# Side-chain replacements in an antibody Fv modelled against a Streptomyces DUF4288 protein

The target is a DUF4288 domain-containing protein from Streptomyces, possibly a single domain of it.

Target sequence (residues cited without a prefix): MSEIRRDEWVGMTKSARRYEPFWESVRVAEAQGRPVMHVVKVGKFIMQASTDIELAKLFAEHQIFDQDEVGEFDWVPDEFEVLHLRFKNTRTGEWESTIQSISTVPALPDVPK

Starting Fv (heavy chain H: and light chain L:, each numbered sequentially): VH: EVKLEESGGGLVQPGGSLKLSCAASGFTSRLRLISWVRQTPDKRLELVAATILLIDLTYYPDSVKGRFTISRDRAKNTLYLQMSSLKSEDTAMYYCTRTNDPDLNGIDYWGQGTLVTVSA VL: DIVMTQSQKFMSTSVGDRVTVTCKASQNVNKYVAWYQQKPGQSPKGLIYSASTRFSGVPDRFIGSGSGTDFTLTISNVQSGDLAEYFCQQDATWLPTFGAGTKLELK

The predicted pose of the binder on its target:
Amino acid sequence: MSEIRRDEWVGMTKSARRYEPFWESVRVAEAQGRPVMHVVKVGKFIMQASTDIELAKLFAEHQIFDQDEVGEFDWVPDEFEVLHLRFKNTRTGEWESTIQSISTVPALPDVPK
Amino acid sequence: EVKLEESGGGLVQPGGSLKLSCAASGFTSRLRLISWVRQTPDKRLELVAATILLIDLTYYPDSVKGRFTISRDRAKNTLYLQMSSLKSEDTAMYYCTRTNDPDLNGIDYWGQGTLVTVSA
Amino acid sequence: DIVMTQSQKFMSTSVGDRVTVTCKASQNVNKYVAWYQQKPGQSPKGLIYSASTRFSGVPDRFIGSGSGTDFTLTISNVQSGDLAEYFCQQDATWLPTFGAGTKLELK
């Protein structure tokens, strides 16, 4: 029912400093052992979320693992620590980027009904 | 150079069927959102089908769900829109479109369009 | 569905003028708005995405602005080739929706 509105993250590329208090709260939550969510996206669309980063990665890889020429996977962080999935093309030997990503956010408090 | 080329439009009676083609060249479409967008005679634009080719994910708005189906021939780099149970309100110019990567924001290429007319 | 409203169907202008086309979303779409140009007999062409980013090859006289619900496309130094129909689009959701268009005509 509730979806994390991904579009709040798009502006961060241009004004990352404006969102510094938010990213600090994610780091603090992790340091305090509070739950975080690893949100799997395809482009701007949220597909799945997990408290287990390895399960989130597996979900994303499973979307494409059986396609032709898809080989080894790699996860590359960007400047905001968003992980981007790429795979090694088995025919060309080159890495291809996907539009799949994982963002880590603090668990939100319960939303009033 | 990127090129999207639609074909298969024509005149069809209500309740009939038609299959549109979108041949893509000049790009890899594996990582992109490909959509069919139609423009009705009053110039209104609306999505009728979308697919993310890499993950074989497809979306249909309610107005066409169950009547329209995307399929593809990967060897020919061609997408198809199978239309069935056609109604007069399906009369439109049908465009094959591609969205920009990586955030899928905006349509960066439009084909020339193929006209579908549904008339008794 | 998110309704995109372009309140003016027609706008008159002259070559060299500055014109502003408006678009209002029925709910917050953040910056996920694009603008398209369509000339008679042609397919639409992308101008702006993500509210303010120009597609490659689009002249800098085309300026997109806005966030949330209120968006504008400003055309400075209007050229005769800019006389066309302009459509806004939100793509914040799986169902992108379009405005009804604003036709820019010569006075």

All structures and binding outcomes here come from computation, and none has been measured.

Step 1. The first replacements are L:T53Q + L:T93F. L:T53, in CDR-L2, has no consistent contact with the target, and L:T93, in CDR-L3, only grazes F45. The variant is predicted to bind more weakly than its parent, the best design so far and here the starting Fv. The model cannot place it reliably. A phenyl ring may crowd F45, but the two replacements cannot be separated, and neither is kept.

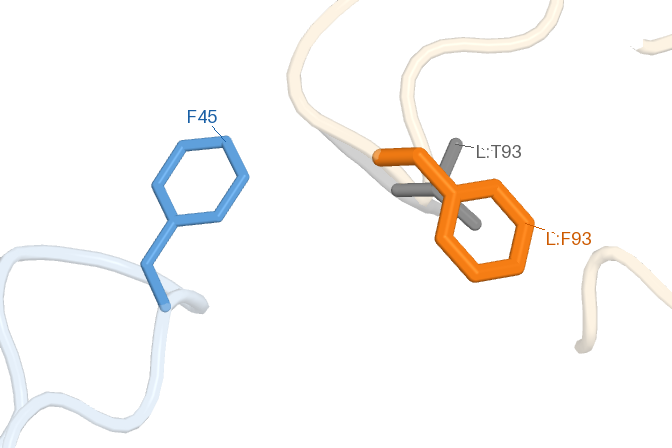
L:T93F beside target F45, with the old side chain gray, the new one orange and the target residue blue. Throughout, dashed lines are the polar contacts of just the one model drawn; only those that persist from model to model count as bonds in the text.

Step 2. In H:D101E + L:N28F, the CDR-H3 aspartate lightly touches I99 and the CDR-L1 asparagine makes no lasting contact. Predicted binding is essentially unchanged. The longer H:E101 packs against I99, while L:F28 finds no partner. The pose shifts and H:D103 gains a backbone hydrogen bond to K44, but H:L31 leaves S97 and T98, and H:N105 loses its hydrogen bond to K44. Gains and losses seem to cancel, and the parent stays.

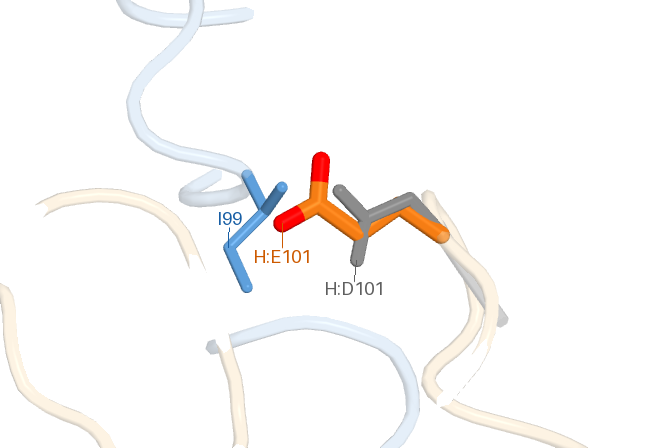
H:D101E beside target I99.

Step 3. H:L104Y + L:W94M alters both residues that rest on F45. H:L104, in CDR-H3, also packs against G43 and I99 and forms a backbone hydrogen bond to K44, while L:W94 reaches F45 from CDR-L3. By the model, this variant is less likely to bind. Its pose is uncertain. Tyrosine may be too large for the leucine's site, or methionine may be a poor substitute for the flat indole. Both are dropped.

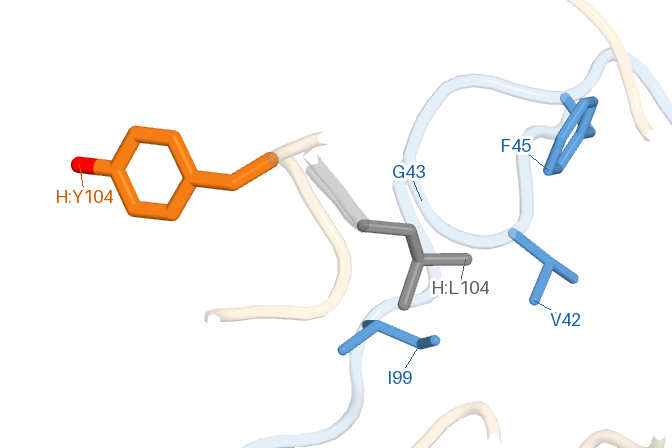
H:L104Y, overlaid on the parent's pose, with target V42, G43, F45 and I99.

Step 4. H:L54W enlarges a CDR-H2 residue that lies against I64 and T98. The variant is expected to bind about as well as the parent. No dependable pose emerges, however, so it is unclear whether the ring fits or what it touches. H:L54 is retained.

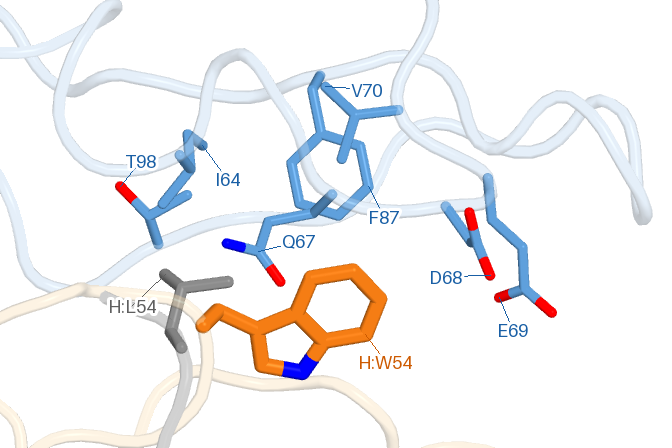
H:L54W among target residues including I64, F87 and T98.

Step 5. H:N105K + L:Y32F changes two partners of K44: the CDR-H3 asparagine hydrogen-bonds to it, and the CDR-L1 tyrosine packs against it. The pair is predicted to weaken binding, and leaves the pose unresolved. A new lysine could repel K44, though the loss of the tyrosine hydroxyl may also matter. The parent stands.

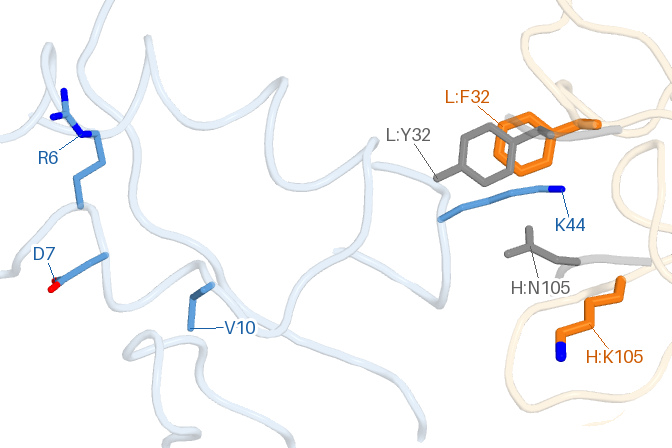
L:Y32F and H:N105K with target R6, D7, V10 and K44.

Step 6. L:W94Y exchanges the aromatic residue on F45 for a smaller, more polar one. A weaker binder is expected, and the model settles on no clear pose. Because this replacement comes alone, it suggests that an aromatic ring is not sufficient and that F45 is better covered by the broad indole. Tryptophan stays.

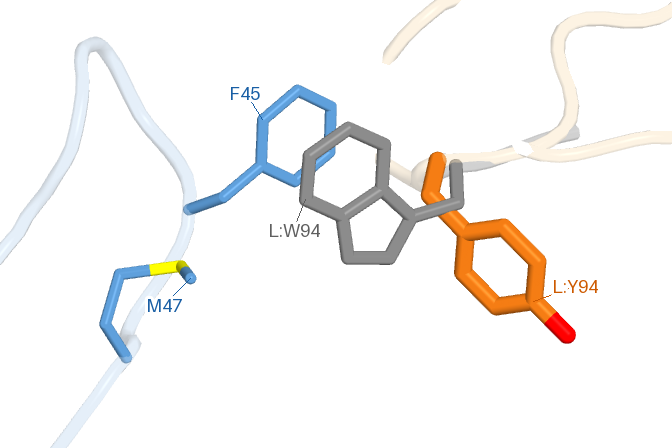
L:W94Y, overlaid on the parent's pose, with target F45 and M47.

Step 7. Next is H:I55L + H:D103L. H:I55, in CDR-H2, packs against V42, Q63 and I64, whereas H:D103, in CDR-H3, only brushes G43 and K44. The model finds binding about equally likely. In a shifted pose, H:L55 keeps V42 and I64 and trades Q63 for Q100, H:L103 skims K44, and H:L31 loses T98. The V42/I64 patch apparently accepts either branched hydrocarbon, but the pair is not carried forward.

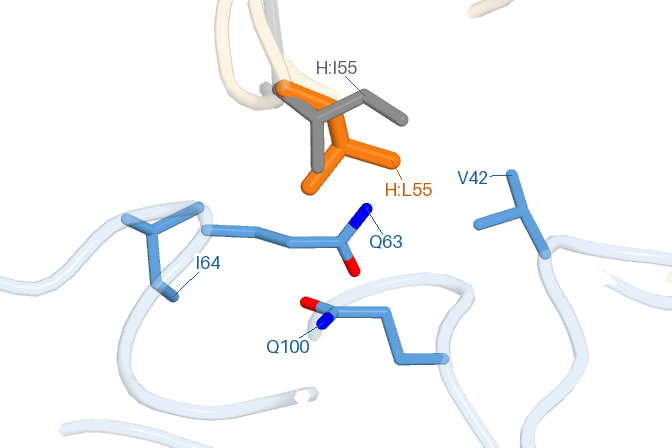
H:I55L with target V42, Q63, I64 and Q100, the parent overlaid on the variant's pose.

Step 8. H:D103Y + L:W94G puts a ring on the residue bordering G43 and K44 and removes the side chain covering F45. Binding is predicted to weaken. The variant has no trustworthy pose. Given step 6, losing the indole is a plausible cause, although the tyrosine may contribute. Neither replacement is adopted.

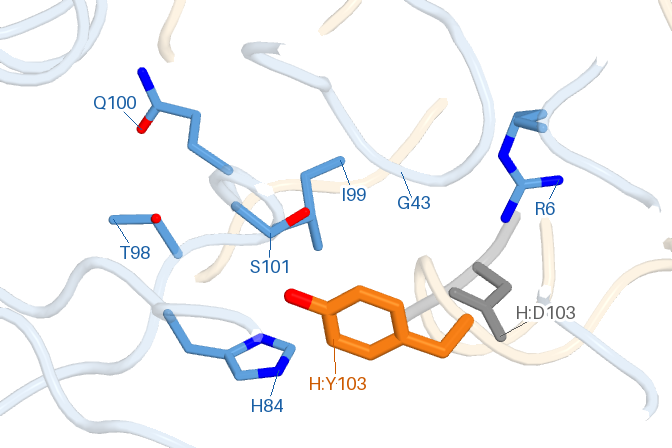
H:D103Y, overlaid on the parent's pose, near target residues including G43, I99 and Q100.

Step 9. H:D103S shortens and neutralizes the same aspartate at the edge of G43 and K44. The model rates this variant less likely to bind and gives it no firm placement. Lost attraction to K44 is an incomplete explanation, since uncharged leucine is tolerated alongside H:I55L in step 7. The contacts do not explain the difference, and H:D103 remains.

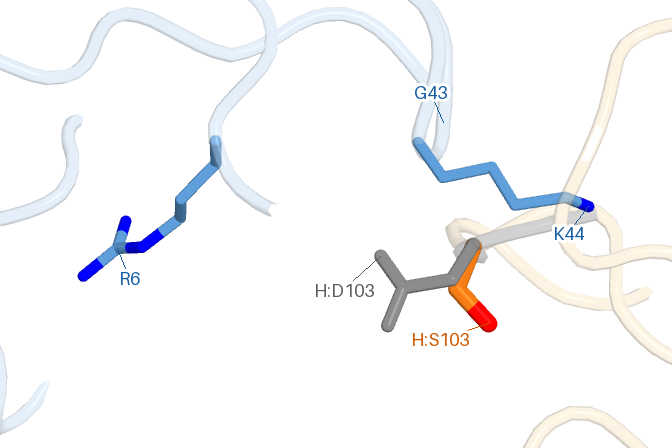
H:D103S with target R6, G43 and K44.

Step 10. H:R30T + H:I55S shrinks two side chains. H:R30, in CDR-H1, lies loosely along D68, E69, V70, F87, N89 and E96, and H:I55 sits on V42, Q63 and I64. The result is expected to be a weaker binder, with no well-defined pose. The pair removes both a positive charge near acidic residues and a hydrophobic contact, and either loss could account for the outcome. It is discarded.

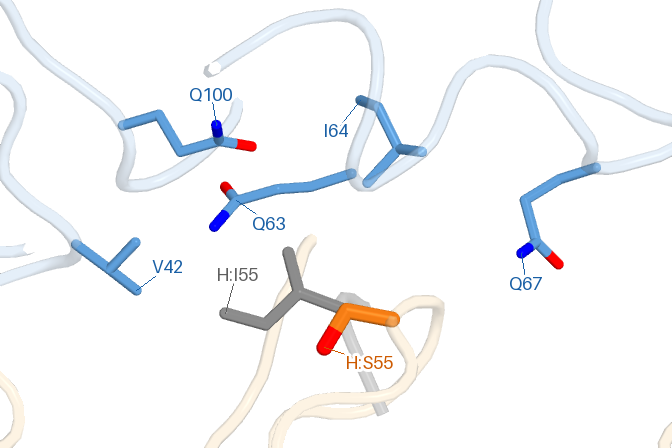
H:I55S near target residues including V42, Q63 and I64.

Step 11. L:L95N makes a CDR-L3 residue polar at a position with no persistent target contact. This replacement is predicted to strengthen binding. L:N95 does not engage the target either, but the pose shifts and the main chains of H:D103 and K44 form a hydrogen bond. The effect is presumably indirect, perhaps through the seating of CDR-L3 against the heavy chain. This variant becomes the parent.

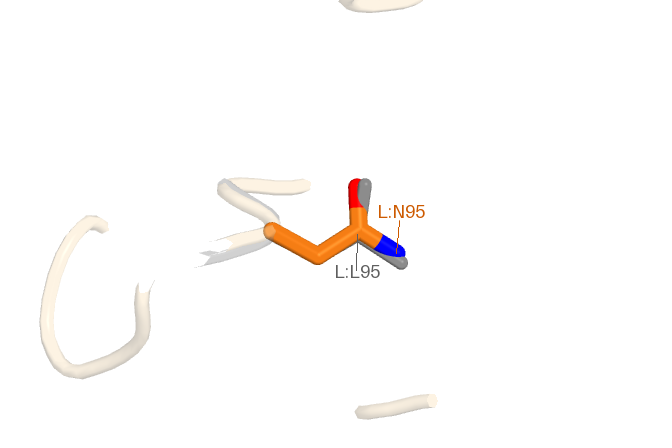
L:L95N, with the parent overlaid on the variant's pose and no target residue near enough to draw.

Step 12. H:L104D introduces a charge where leucine now packs against V42, G43, F45 and I99 and makes its backbone hydrogen bond to K44. By the model, binding becomes less likely, and the pose is indeterminate. Although K44 is close, this side chain faces a largely nonpolar surface, where a carboxylate would probably shed water with little in return. Leucine is kept.

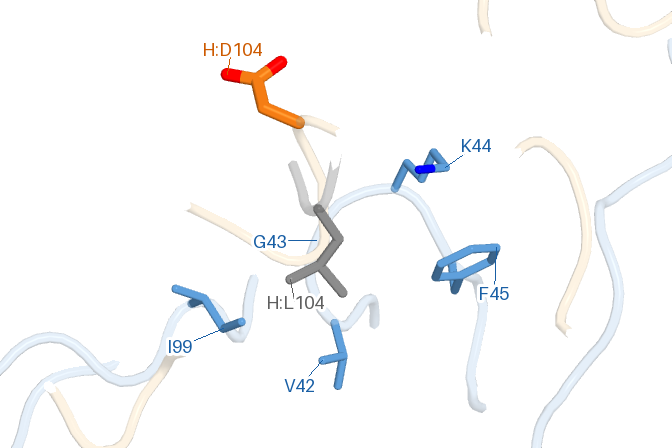
H:L104D, overlaid on the parent's pose, with target V42, G43, K44, F45 and I99.

Step 13. H:D56G + H:L104I removes a CDR-H2 side chain that rests against F65 and swaps the leucine on V42, G43, F45 and I99 for its isomer. The prediction is weaker binding. H:I104 holds F45 and the backbone bond to K44 but no longer packs against V42, G43 or I99. H:G56 scarcely reaches F65, and the H:D103–K44 main-chain bond disappears. Branching nearer the backbone may fill the site less well, though the glycine's share is unknown. The parent is unchanged.

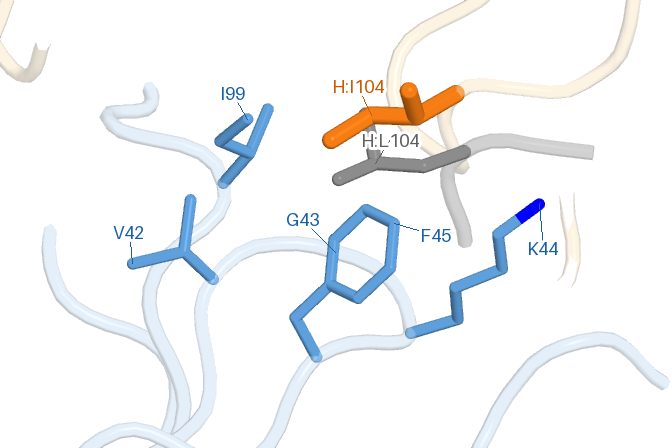
H:L104I with target V42, G43, K44, F45 and I99.

Step 14. H:L31V + H:I55L combines a CDR-H1 position that has no regular contact in this parent with the isoleucine on V42, Q63 and I64. The variant is expected to be a stronger binder. H:V31 packs against T98 and I99, and H:L55 against V42, I64 and Q100. Together they seem to fit the T98–Q100 stretch more closely, but neither is tested alone. Both pass into the new parent.

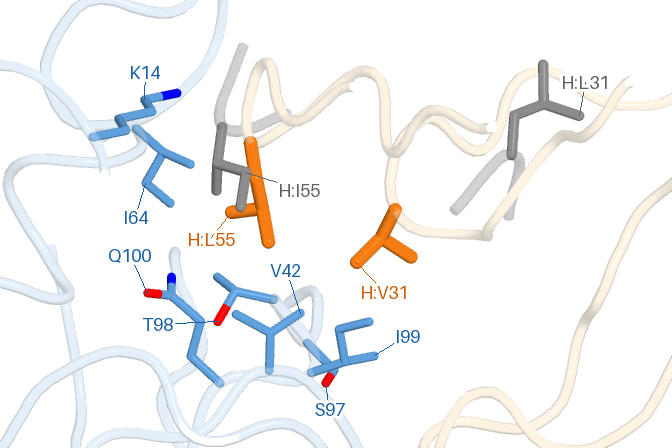
H:I55L and H:L31V with target residues including V42, I64, T98, I99 and Q100.

Step 15. In H:D56G + H:P102R, the aspartate now only grazes K14, and the CDR-H3 proline lightly touches G43 and I99. The model makes this design more likely to bind. H:G56 merely brushes F65 and H:R102 has no stable partner, so the gains appear elsewhere as the pose shifts. H:I52 packs against I99, which H:V31 releases. H:L54 forms a main-chain hydrogen bond with D66, and framework residue H:R72 makes a salt bridge to it. Both replacements loosen backbone constraints and make the binder more positive, which may ease its approach to this acidic loop. The pair is carried forward, with the credit undivided.

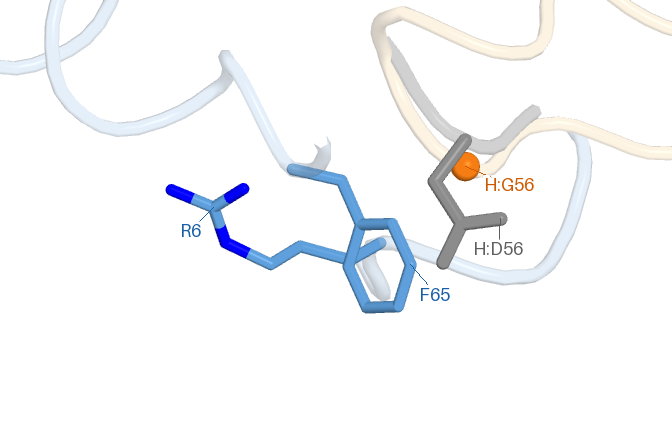
H:D56G with target R6 and F65, the parent overlaid on the variant's pose.

Step 16. H:L57M + L:T93Y alters two peripheral residues, the CDR-H2 leucine just touching M47 and the threonine just touching F45. Binding is predicted to weaken sharply. H:M57 packs against R6 and M47, while L:Y93 still only skims F45. The pose moves, and H:L54 picks up Q67 but loses its main-chain bonds to F65 and D66. The H:R30–D66 salt bridge also breaks. The added packing probably cannot offset these polar losses, and the pair is rejected.

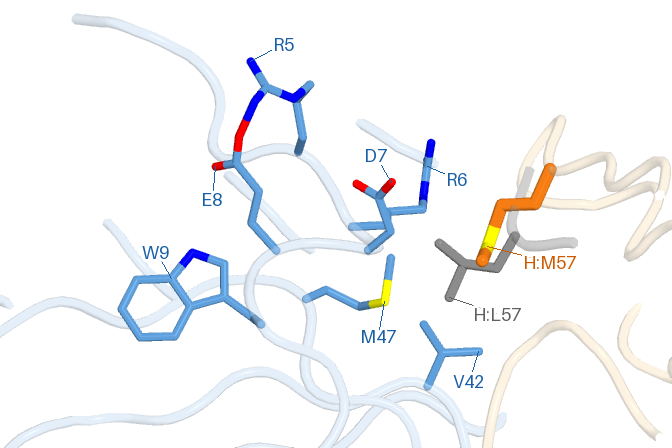
H:L57M near target residues including R6, V42 and M47.

Step 17. H:N105Q + L:A92D lengthens the asparagine, now in only slight contact with K44, and charges a CDR-L3 alanine at the edge of K44 and F45. A much weaker binder is expected. H:Q105 remains marginal, and L:D92 forms a salt bridge with R17. In the shifted pose, H:L54 gains Q67 and H:R74 hydrogen-bonds to the D66 backbone. However, H:R30 loses its bonds to D66 and D68, and H:L54 its main-chain bond to D66. As in step 16, disturbing this loop's contacts seems to outweigh the gains. The parent is retained.

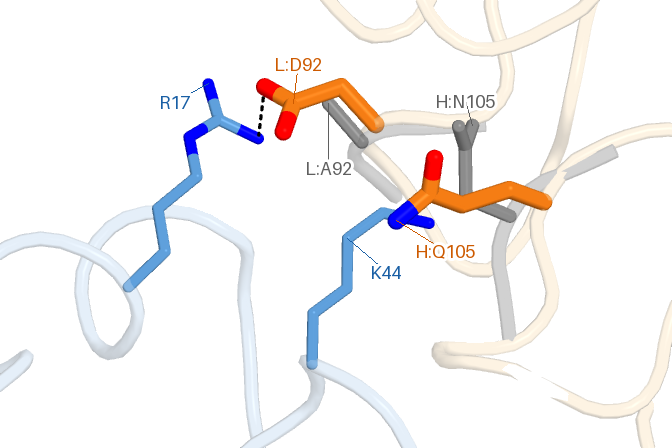
L:A92D and H:N105Q with target R17 and K44.

Step 18. H:L57E places a carboxylate on the residue bordering M47. The variant is far less likely to bind, by the model, and has no reliable pose. The leucine's slight contact does not explain so large an effect. A negative charge may be poorly suited to the neighborhood of M47, D7 and E8, or leucine may help position CDR-H2. The replacement is not kept.

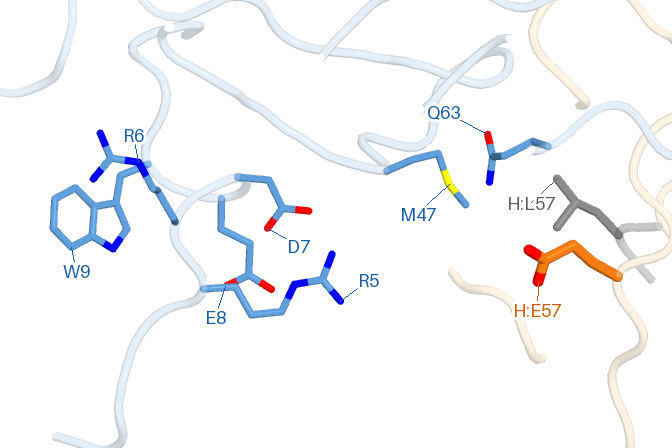
H:L57E near target residues including R6, D7, E8 and M47.

The best design overall comes from step 15 and carries H:L31V + H:I55L + H:D56G + H:P102R + L:L95N. It is predicted to bind far more strongly than the starting Fv, and its interface is modelled with confidence.

Final Fv: VH: EVKLEESGGGLVQPGGSLKLSCAASGFTSRVRLISWVRQTPDKRLELVAATILLLGLTYYPDSVKGRFTISRDRAKNTLYLQMSSLKSEDTAMYYCTRTNDRDLNGIDYWGQGTLVTVSA VL: DIVMTQSQKFMSTSVGDRVTVTCKASQNVNKYVAWYQQKPGQSPKGLIYSASTRFSGVPDRFIGSGSGTDFTLTISNVQSGDLAEYFCQQDATWNPTFGAGTKLELK

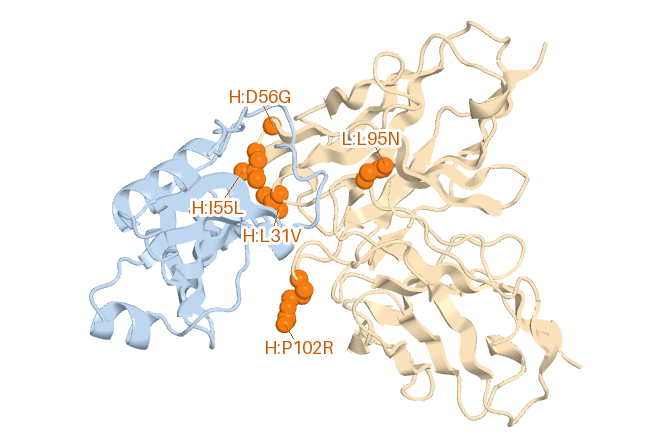
The final complex, with the target pale blue, the binder pale orange and side chains that differ from the start as orange spheres.

Against this target, the predictions favor hydrophobic packing on the V42–F45 segment and its neighbors. Leucine suits H:104, spanning V42, G43, F45 and I99, and tryptophan suits L:94, covering F45. K44 is held by backbone hydrogen bonds from H:D103, H:L104 and L:D91, with L:Y32 alongside. Aliphatic side chains cover the adjoining surface: H:L55 on V42, Q63, I64 and Q100, H:L54 on I64, F87 and T98, H:I52 on I99, and H:V31, in the final pose, on F87.

At the acidic loop, the predictions favor positive charge and main-chain pairing. H:R30, H:R72 and H:R74 form salt bridges with D66, H:R30 also bonds to the D68 backbone, and H:L54 pairs with the main chain of F65 and D66. Residues with little direct contact matter too, as asparagine at L:95 and the glycine–arginine pair at H:56 and H:102 suggest. The model disfavors aspartate at H:104, glutamate at H:57, serine at H:103, smaller side chains at L:94, and new peripheral contacts that come at the expense of the bonds around D66.